A tryptophan on a strand of the target, a UBP-type domain-containing protein, sits between two kinds of surface. One is a hydrophobic patch with a leucine, a valine and a second tryptophan. The other is polar, with an arginine and several loops. Our starting design, a helical minibinder of 66 residues, reaches across both.

Target: MKQCTHTDALPHPEPDPLSDTCPECLAAGSHPVQLRMCLECGHVGCCDSSPMRHATAHHKESGHPIMRTFEAGETWRWCFVDHVLV

Starting binder: GPKSIAERWREFKAEIMPRVIALGLQHLVPKVSDVPNLTDDSTEEEYQQRRARVIQMVRDALRAQQ

Folding the sequences together gives this model.
């Protein structure tokens, strides 16, 4: 069973969130369903069940591999490259 | 006092996530997380519908493994 290695280069401590909500949604007049945060840079983006899927768009545009939930009461991280929890 | 609908939903999510992982379905965790949270204004019917939606997601993913 292979382990994901994309966590090796993440900043420690993790970055501060760049915003309280998804700025791309705010600019477009769209509403996020759930929020995610990029662990490389702190980008906050809407989840894939949201109309515009800005967290995934951020991964595609930046290459940053790891995001976490940005919802209170949840604690998980996800690797977009390997499609696994980390 | 009795737990609110929103509290019961958060407890259900917390309970189901380790089970999803134990079933080898960890790729499903973000999709389960994507299911919107309930609020203090939510109804028992909304809770049962949302709980059933998550359980069906798990059943479908198990079927796809076979």
């Amino acid at each position: 069973m292979k382990q994901c290695t994309h966590t090796d280069a993440l900043p420690h401590p993790e970055p501060d969130p760049l915003s309280d909500t998804c700025p791309e949604c705010l600019a477009a007049g769209s509403h996020p369903v759930q929020l995610r945060m990029c662990l490389e840079c702190g980008h906050v983006g809407c989840c894939d069940s949201s109309p515009m899927r800005h967290a995934t768009a951020h991964h595609k545009e930046s290459g940053h591999p790891i995001m976490r939930t940005f919802e209170a009461g949840e604690t998980w991280r996800w690797c977009f490259v390997d499609h696994v929890l980390v | 006092g009795p737990k609110s609908i929103a509290e019961r939903w958060r407890e259900f999510k917390a309970e189901i996530m380790p089970r999803v992982i134990a079933l080898g379905l960890q790729h499903l965790v973000p999709k389960v997380s994507d299911v919107p949270n309930l609020t203090d204004d939510s109804t028992e019917e909304e809770y049962q519908q949302r709980r059933a939606r998550v359980i069906q997601m798990v059943r479908d993913a198990l079927r796809a493994q076979q």

Every structure and outcome here is computed, and none is measured in an assay. The central tryptophan is the target's Trp76, and the binder's second helix lies against it, with the first helix and a loop adding contacts. Each step applies replacements to the running best, the best binder design so far.

## Step 1: K13H/Q26V/P30W

The binder's Lys13 forms a salt bridge with target Glu74, and its Pro30 rests against target Trp76 and Trp78. Its Gln26 lies on target Val84 and Leu85, hydrogen bonding to the latter's backbone. Replacing all three leaves the predicted hold far looser. No reliable pose emerges, perhaps because polar links are lost while a bulky ring crowds the tryptophans.

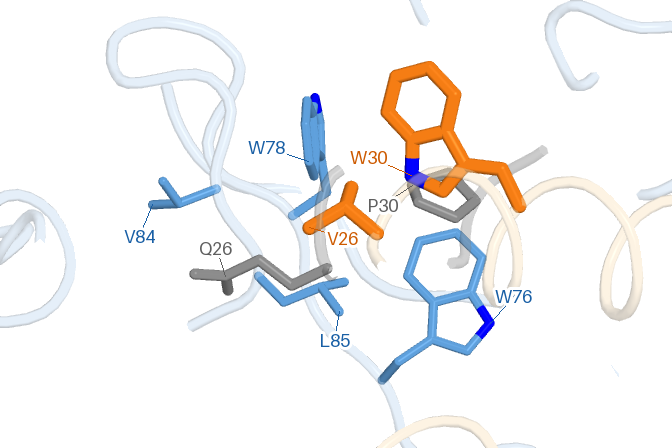
P30W and Q26V, with old side chains in gray and new ones in orange, beside target Trp76, Trp78, Val84 and Leu85 in blue. Throughout, dashed lines are the polar contacts of just the one model drawn; some don't hold up in repeat predictions, and the text doesn't count them.

## Step 2: V29P/S33D

In the binder's second helix, Val29 touches target Trp76 and Leu85, while Ser33 meets Trp76 and hydrogen bonds to target Arg36 and Glu74. The computed effect on binding is strongly unfavorable, with no dependable pose. Proline may distort the helix, and aspartate may be repelled by Glu74.

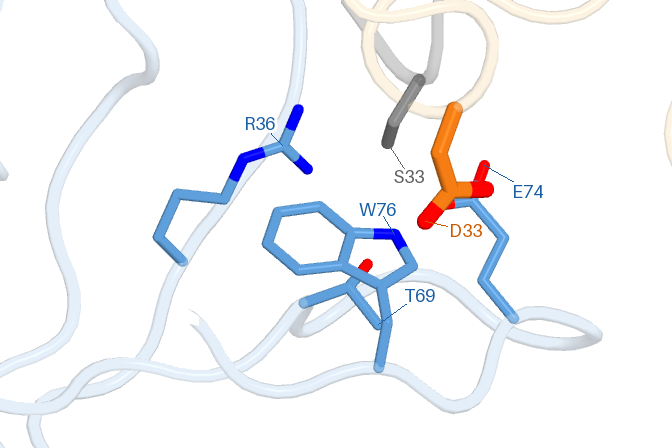
S33D laid onto the earlier design's pose, with target Arg36, Glu74 and Trp76.

## Step 3: Q26W/P36H

Binder Gln26 bonds to the backbone of target Leu85, and Pro36, in the binder's loop, leans on target Val33. The predicted verdict is heavily destabilizing for binding. The model cannot place the variant with confidence, possibly because tryptophan cannot reproduce the bond made by glutamine's amide.

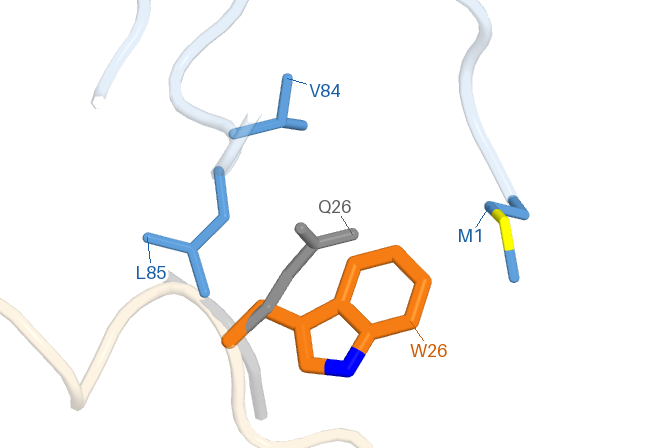
Q26W with target Met1, Val84 and Leu85.

## Step 4: Q26I/P30D/S33T

These binder positions run along the second helix, facing target Leu85, the tryptophans and Arg36 in turn. Given the replacements, the model expects greatly diminished binding. The pose is uncertain, but burying aspartate's charge against aromatic rings is a plausible cost, and isoleucine and threonine both branch close to the backbone, which can strain a helix.

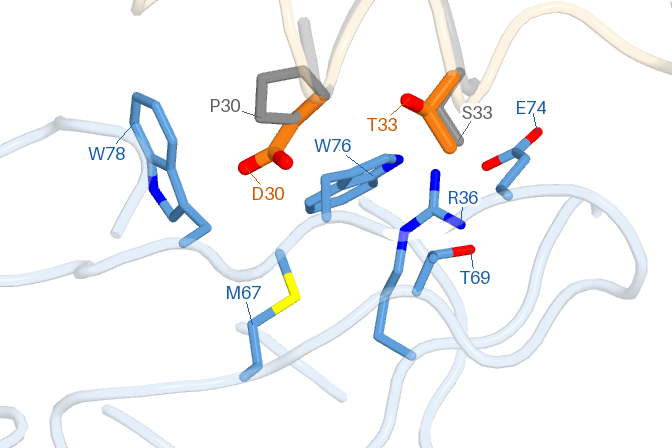
S33T and P30D overlaid on the earlier pose, with target Arg36, Glu74, Trp76 and Trp78.

## Step 5: P30N/D34L

Binder Pro30 sits on the target's tryptophans. Binder Asp34 forms a salt bridge with target Arg36, touches Cys47 and hydrogen bonds to Ser49 in the same target loop. Our calculations indicate that the pair strongly disfavors complex formation, leaving no convincing pose. The chemistry looks reversed, with a polar amide facing rings and a greasy leucine facing a charge.

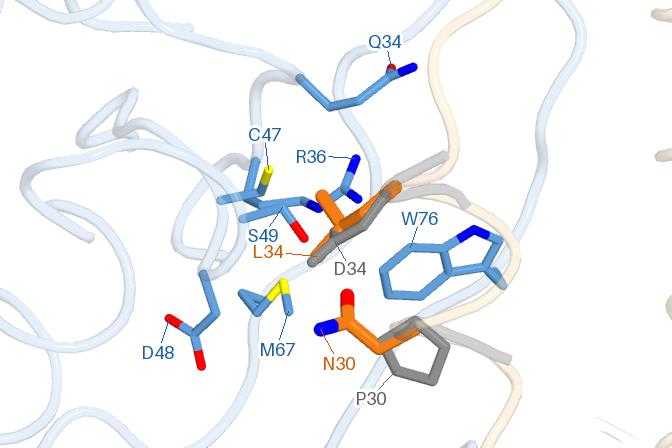
D34L and P30N overlaid on the earlier pose, with target Arg36, Cys47, Ser49 and Trp76.

## Step 6: Q26F/D34K

Binder Gln26 and Asp34 make polar links to target Leu85 and Arg36, respectively. What this variant does to predicted binding is reduce it sharply. Its placement is unresolved, though lysine would probably repel Arg36, and phenylalanine's ring cannot stand in for an amide's hydrogen bond.

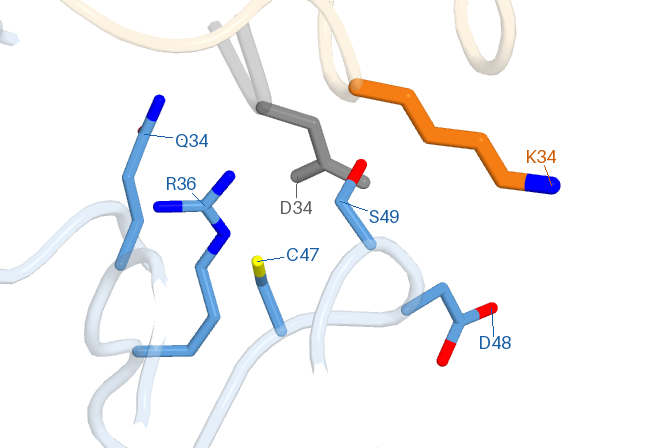
D34K with target Arg36, Cys47, Asp48 and Ser49.

## Step 7: I21R/Q26L/N37M

Binder Ile21 and Gln26 both contact target Leu85, while binder Asn37 only grazes target Gln34 and Glu71. The modelled hold ends up much looser, so the starting design remains the running best. With no trustworthy pose to inspect, one suspect is again the loss of glutamine's bond to the target backbone.

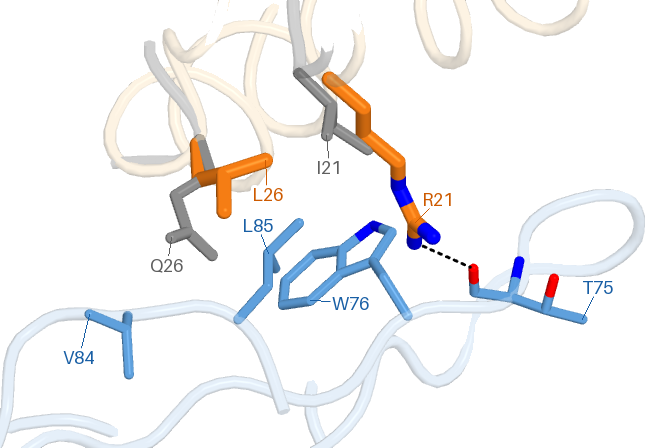
Q26L and I21R with target Thr75, Trp76, Val84 and Leu85.

## Step 8: R19V/A22E

Arg19 and Ala22, in the binder's first helix, make no lasting contact with the target. The computed effect on binding is favorable, and both replacements join the running best. The new residues make no steady contact either, so the interface does not explain the gain.

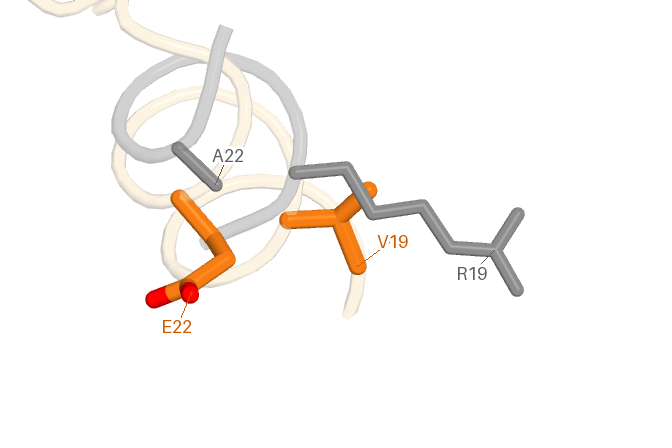
R19V and A22E, with no target residue near enough to draw.

## Step 9: M17R/S33Q/V35L

Binder Met17 brushes target Glu74 and Trp76, binder Ser33 bonds to target Arg36 and Glu74, and binder Val35 bonds through its backbone to target Gln34. The predicted verdict is strongly destabilizing for binding, and the variant is dropped.

The new Arg17 and Gln33 both lie against target Trp76. Gln33 makes backbone hydrogen bonds to target Gln34 and Arg36, and Leu35 keeps valine's bond. Binder Arg10 and Asp34 gain contacts, but binder Val29 and Pro30 leave Trp76, and Gln26 no longer packs against target Leu85. The second helix may have settled less comfortably, though no single replacement can be blamed.

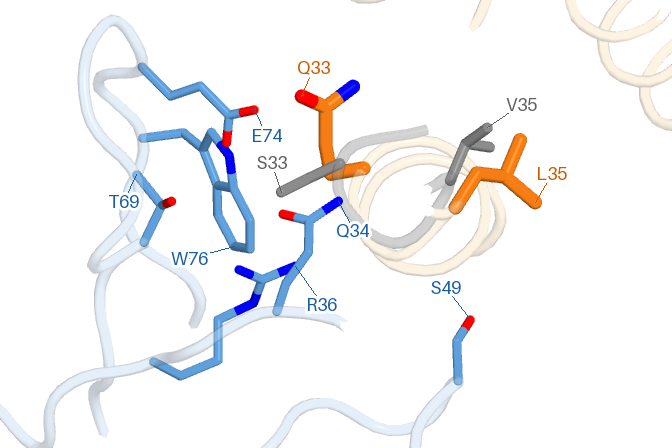
S33Q and V35L with target Gln34, Arg36, Glu74 and Trp76.

## Step 10: V29Q/D34A

Binder Val29 covers target Trp76 and Leu85, and binder Asp34 pairs with target Arg36. With both replaced, the model expects much weaker binding and finds no firm pose. Alanine cannot form the salt bridge, and glutamine probably suits the hydrophobic patch poorly.

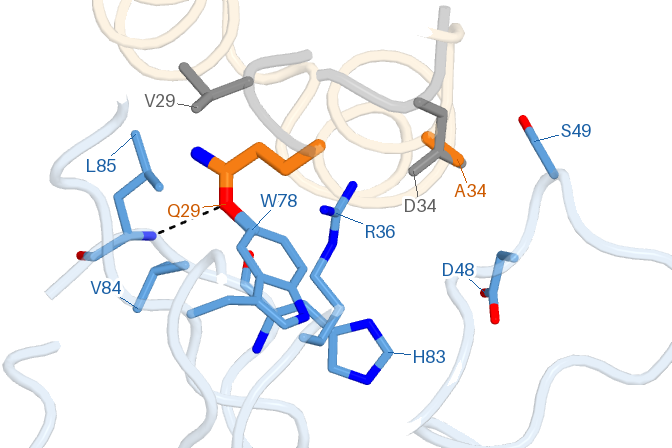
D34A and V29Q with target Arg36, Ser49, Trp78 and Leu85.

## Step 11: H27F/V35Y

Binder His27 just reaches target Trp78, and the backbone of binder Val35 bonds to target Gln34. Our calculations indicate that the pair is about neutral toward complex formation, so the running best stands. Both contacts persist, and binder Met17 now rests on target Trp76. Tyrosine may be tolerated because the bond here needs only the main chain.

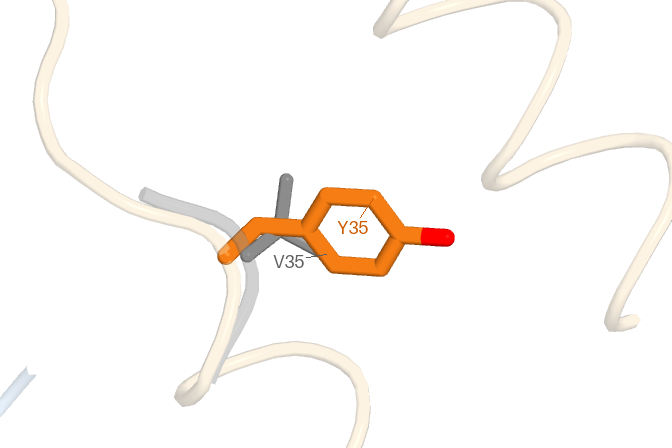
V35Y, with no target residue close enough to show.

## Step 12: P18E/S33D

Binder Pro18 has no stable target contact, whereas binder Ser33 bonds to target Arg36 and Glu74. This variant cuts predicted binding severely and yields no reliable pose. It shares S33D with step 2, which adds to the suspicion that an acid sits badly beside Glu74.

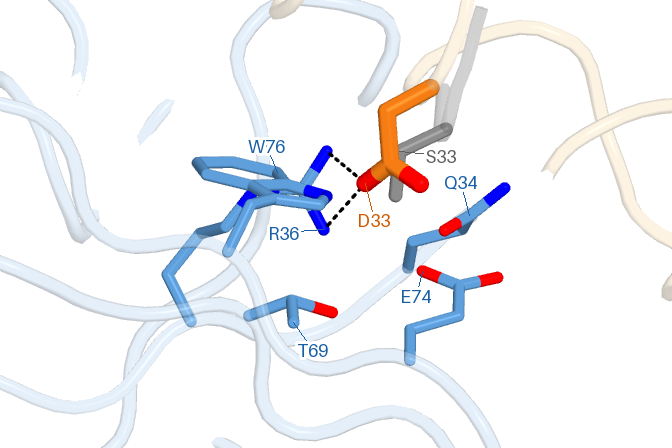
S33D with target Gln34, Arg36, Glu74 and Trp76.

## Step 13: M17R/H27Y/S33Q

Binder Met17 skims target Glu74 and Trp76, binder His27 skims target Trp78, and binder Ser33 links target Arg36 and Glu74. The replacements leave the predicted hold tighter, and all three enter the running best.

Arg17 lies across target Trp76 and Leu85 and hydrogen bonds to the backbone of target Thr75, a natural role for a long chain with a polar tip. Gln33 meets Trp76 and makes a backbone bond to target Gln34, while Tyr27 only grazes target Trp78 and His83. Binder Arg10 gains contact with target Gly73 and Glu74, and binder Asp34 adds a backbone bond to Gln34.

Step 9 also carries M17R/S33Q and gives up the same packing at binder positions 26, 29 and 30, so that loss alone cannot explain its result. Arginine's fuller engagement may matter here, but we cannot separate adding Tyr27 from keeping Val35.

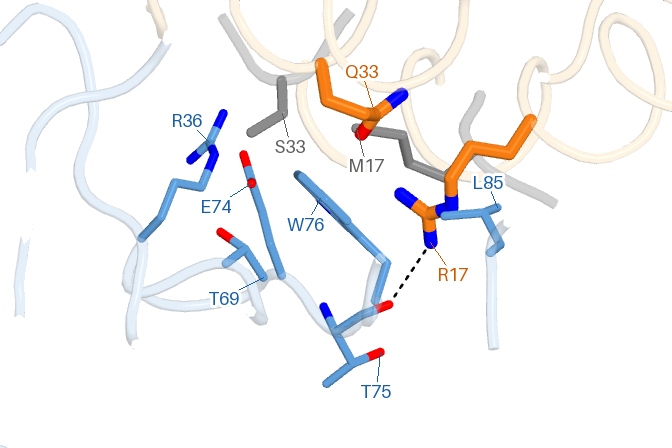
S33Q and M17R with target Arg36, Thr75, Trp76 and Leu85.

## Step 14: K13G/I21L

In the binder's first helix, Lys13 pairs with target Glu74 and Ile21 touches target Leu85. The computed effect on binding is very unfavorable, and the pose becomes uncertain. Glycine seems the likelier cause, since it removes the salt bridge and tends to loosen helices.

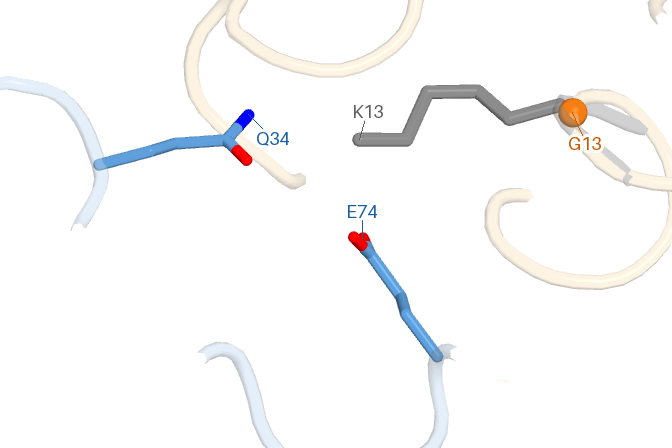
K13G laid onto the earlier design's pose, with target Gln34 and Glu74.

## Step 15: V20L/Y27F

Binder Val20 has no steady partner on the target, and binder Tyr27 lightly touches target Trp78 and His83. The predicted verdict is stabilizing for binding, and both replacements are kept.

Leu20 stays off the interface, and Phe27 makes the same light contacts. Binder Ile21 leaves target Leu85, and binder Asp34 trades its side-chain bonds to target Ser49 for a backbone bond. These shifts do not clearly explain the gain, though leucine may steady the helix.

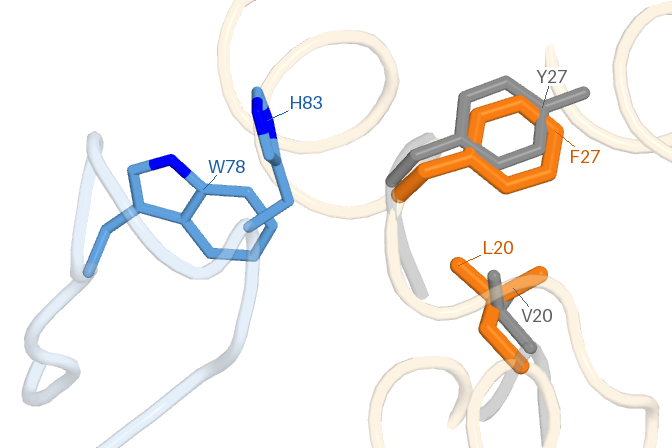
Y27F and V20L with target Trp78 and His83.

## Step 16: Q33V/D34P/V35Y

All three binder residues bond through their backbones to target Gln34, with Gln33 also against target Trp76 and Asp34 paired with target Arg36. Given these replacements, the model expects far poorer binding and offers no credible pose. Proline is the leading suspect, as it lacks both the charge and a backbone amide hydrogen.

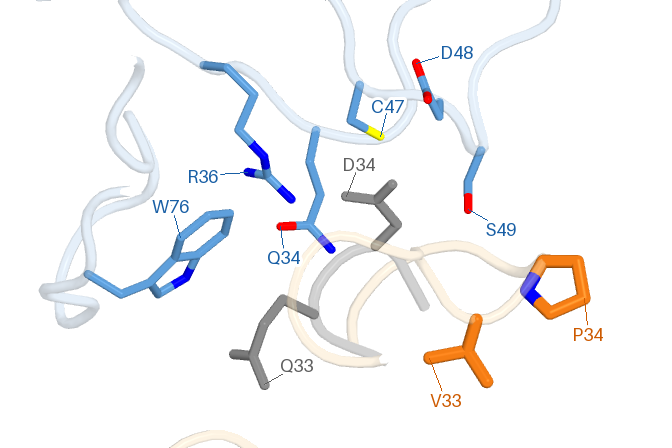
D34P and Q33V overlaid on the earlier pose, with target Gln34, Arg36, Ser49 and Trp76.

## What this target wants

The overall best design comes from step 15. It carries M17R/R19V/V20L/A22E/H27F/S33Q and is predicted to bind far better than the start, with a confidently modelled interface.

Final binder: GPKSIAERWREFKAEIRPVLIELGLQFLVPKVQDVPNLTDDSTEEEYQQRRARVIQMVRDALRAQQ

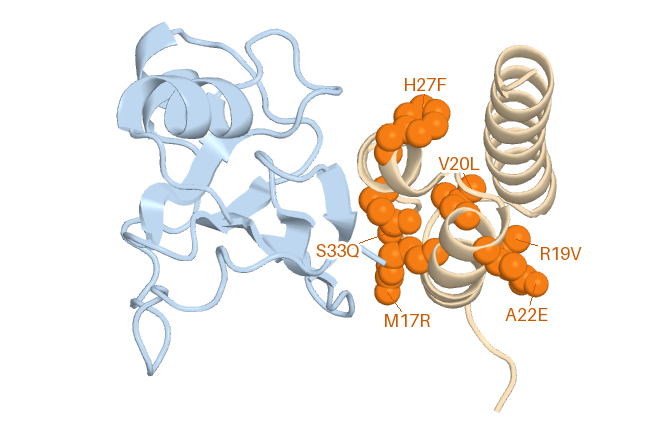
The final complex, with the target in pale blue, the binder in pale orange and side chains that differ from the start as orange spheres.

On the hydrophobic side, the predictions favor long, polar-tipped side chains over target Trp76, supplied by binder Arg17 and Gln33, in a design with an aromatic ring at 27 and valine at 35. They also favor compact nonpolar residues at binder positions 29 and 30, against target Leu85 and Trp78, and a glutamine at 26 that bonds to the Leu85 backbone.

On the polar side, they favor matched charges, with binder Asp34 at target Arg36 and binder Lys13 at target Glu74, which the binder's Arg10 and Asn37 also contact. The binder's backbone from 33 to 35 bonds to target Gln34, and its Pro36 rests on target Val33. First-helix positions away from the interface are worth varying too.

The predictions disfavor variants with a hydrophobic residue at binder position 26, polar residues at 29 or 30, aspartate at 33, lost charges at 13 or 34, or new prolines in the second helix. Because every step combines replacements, each of these preferences is an inference from changes made together.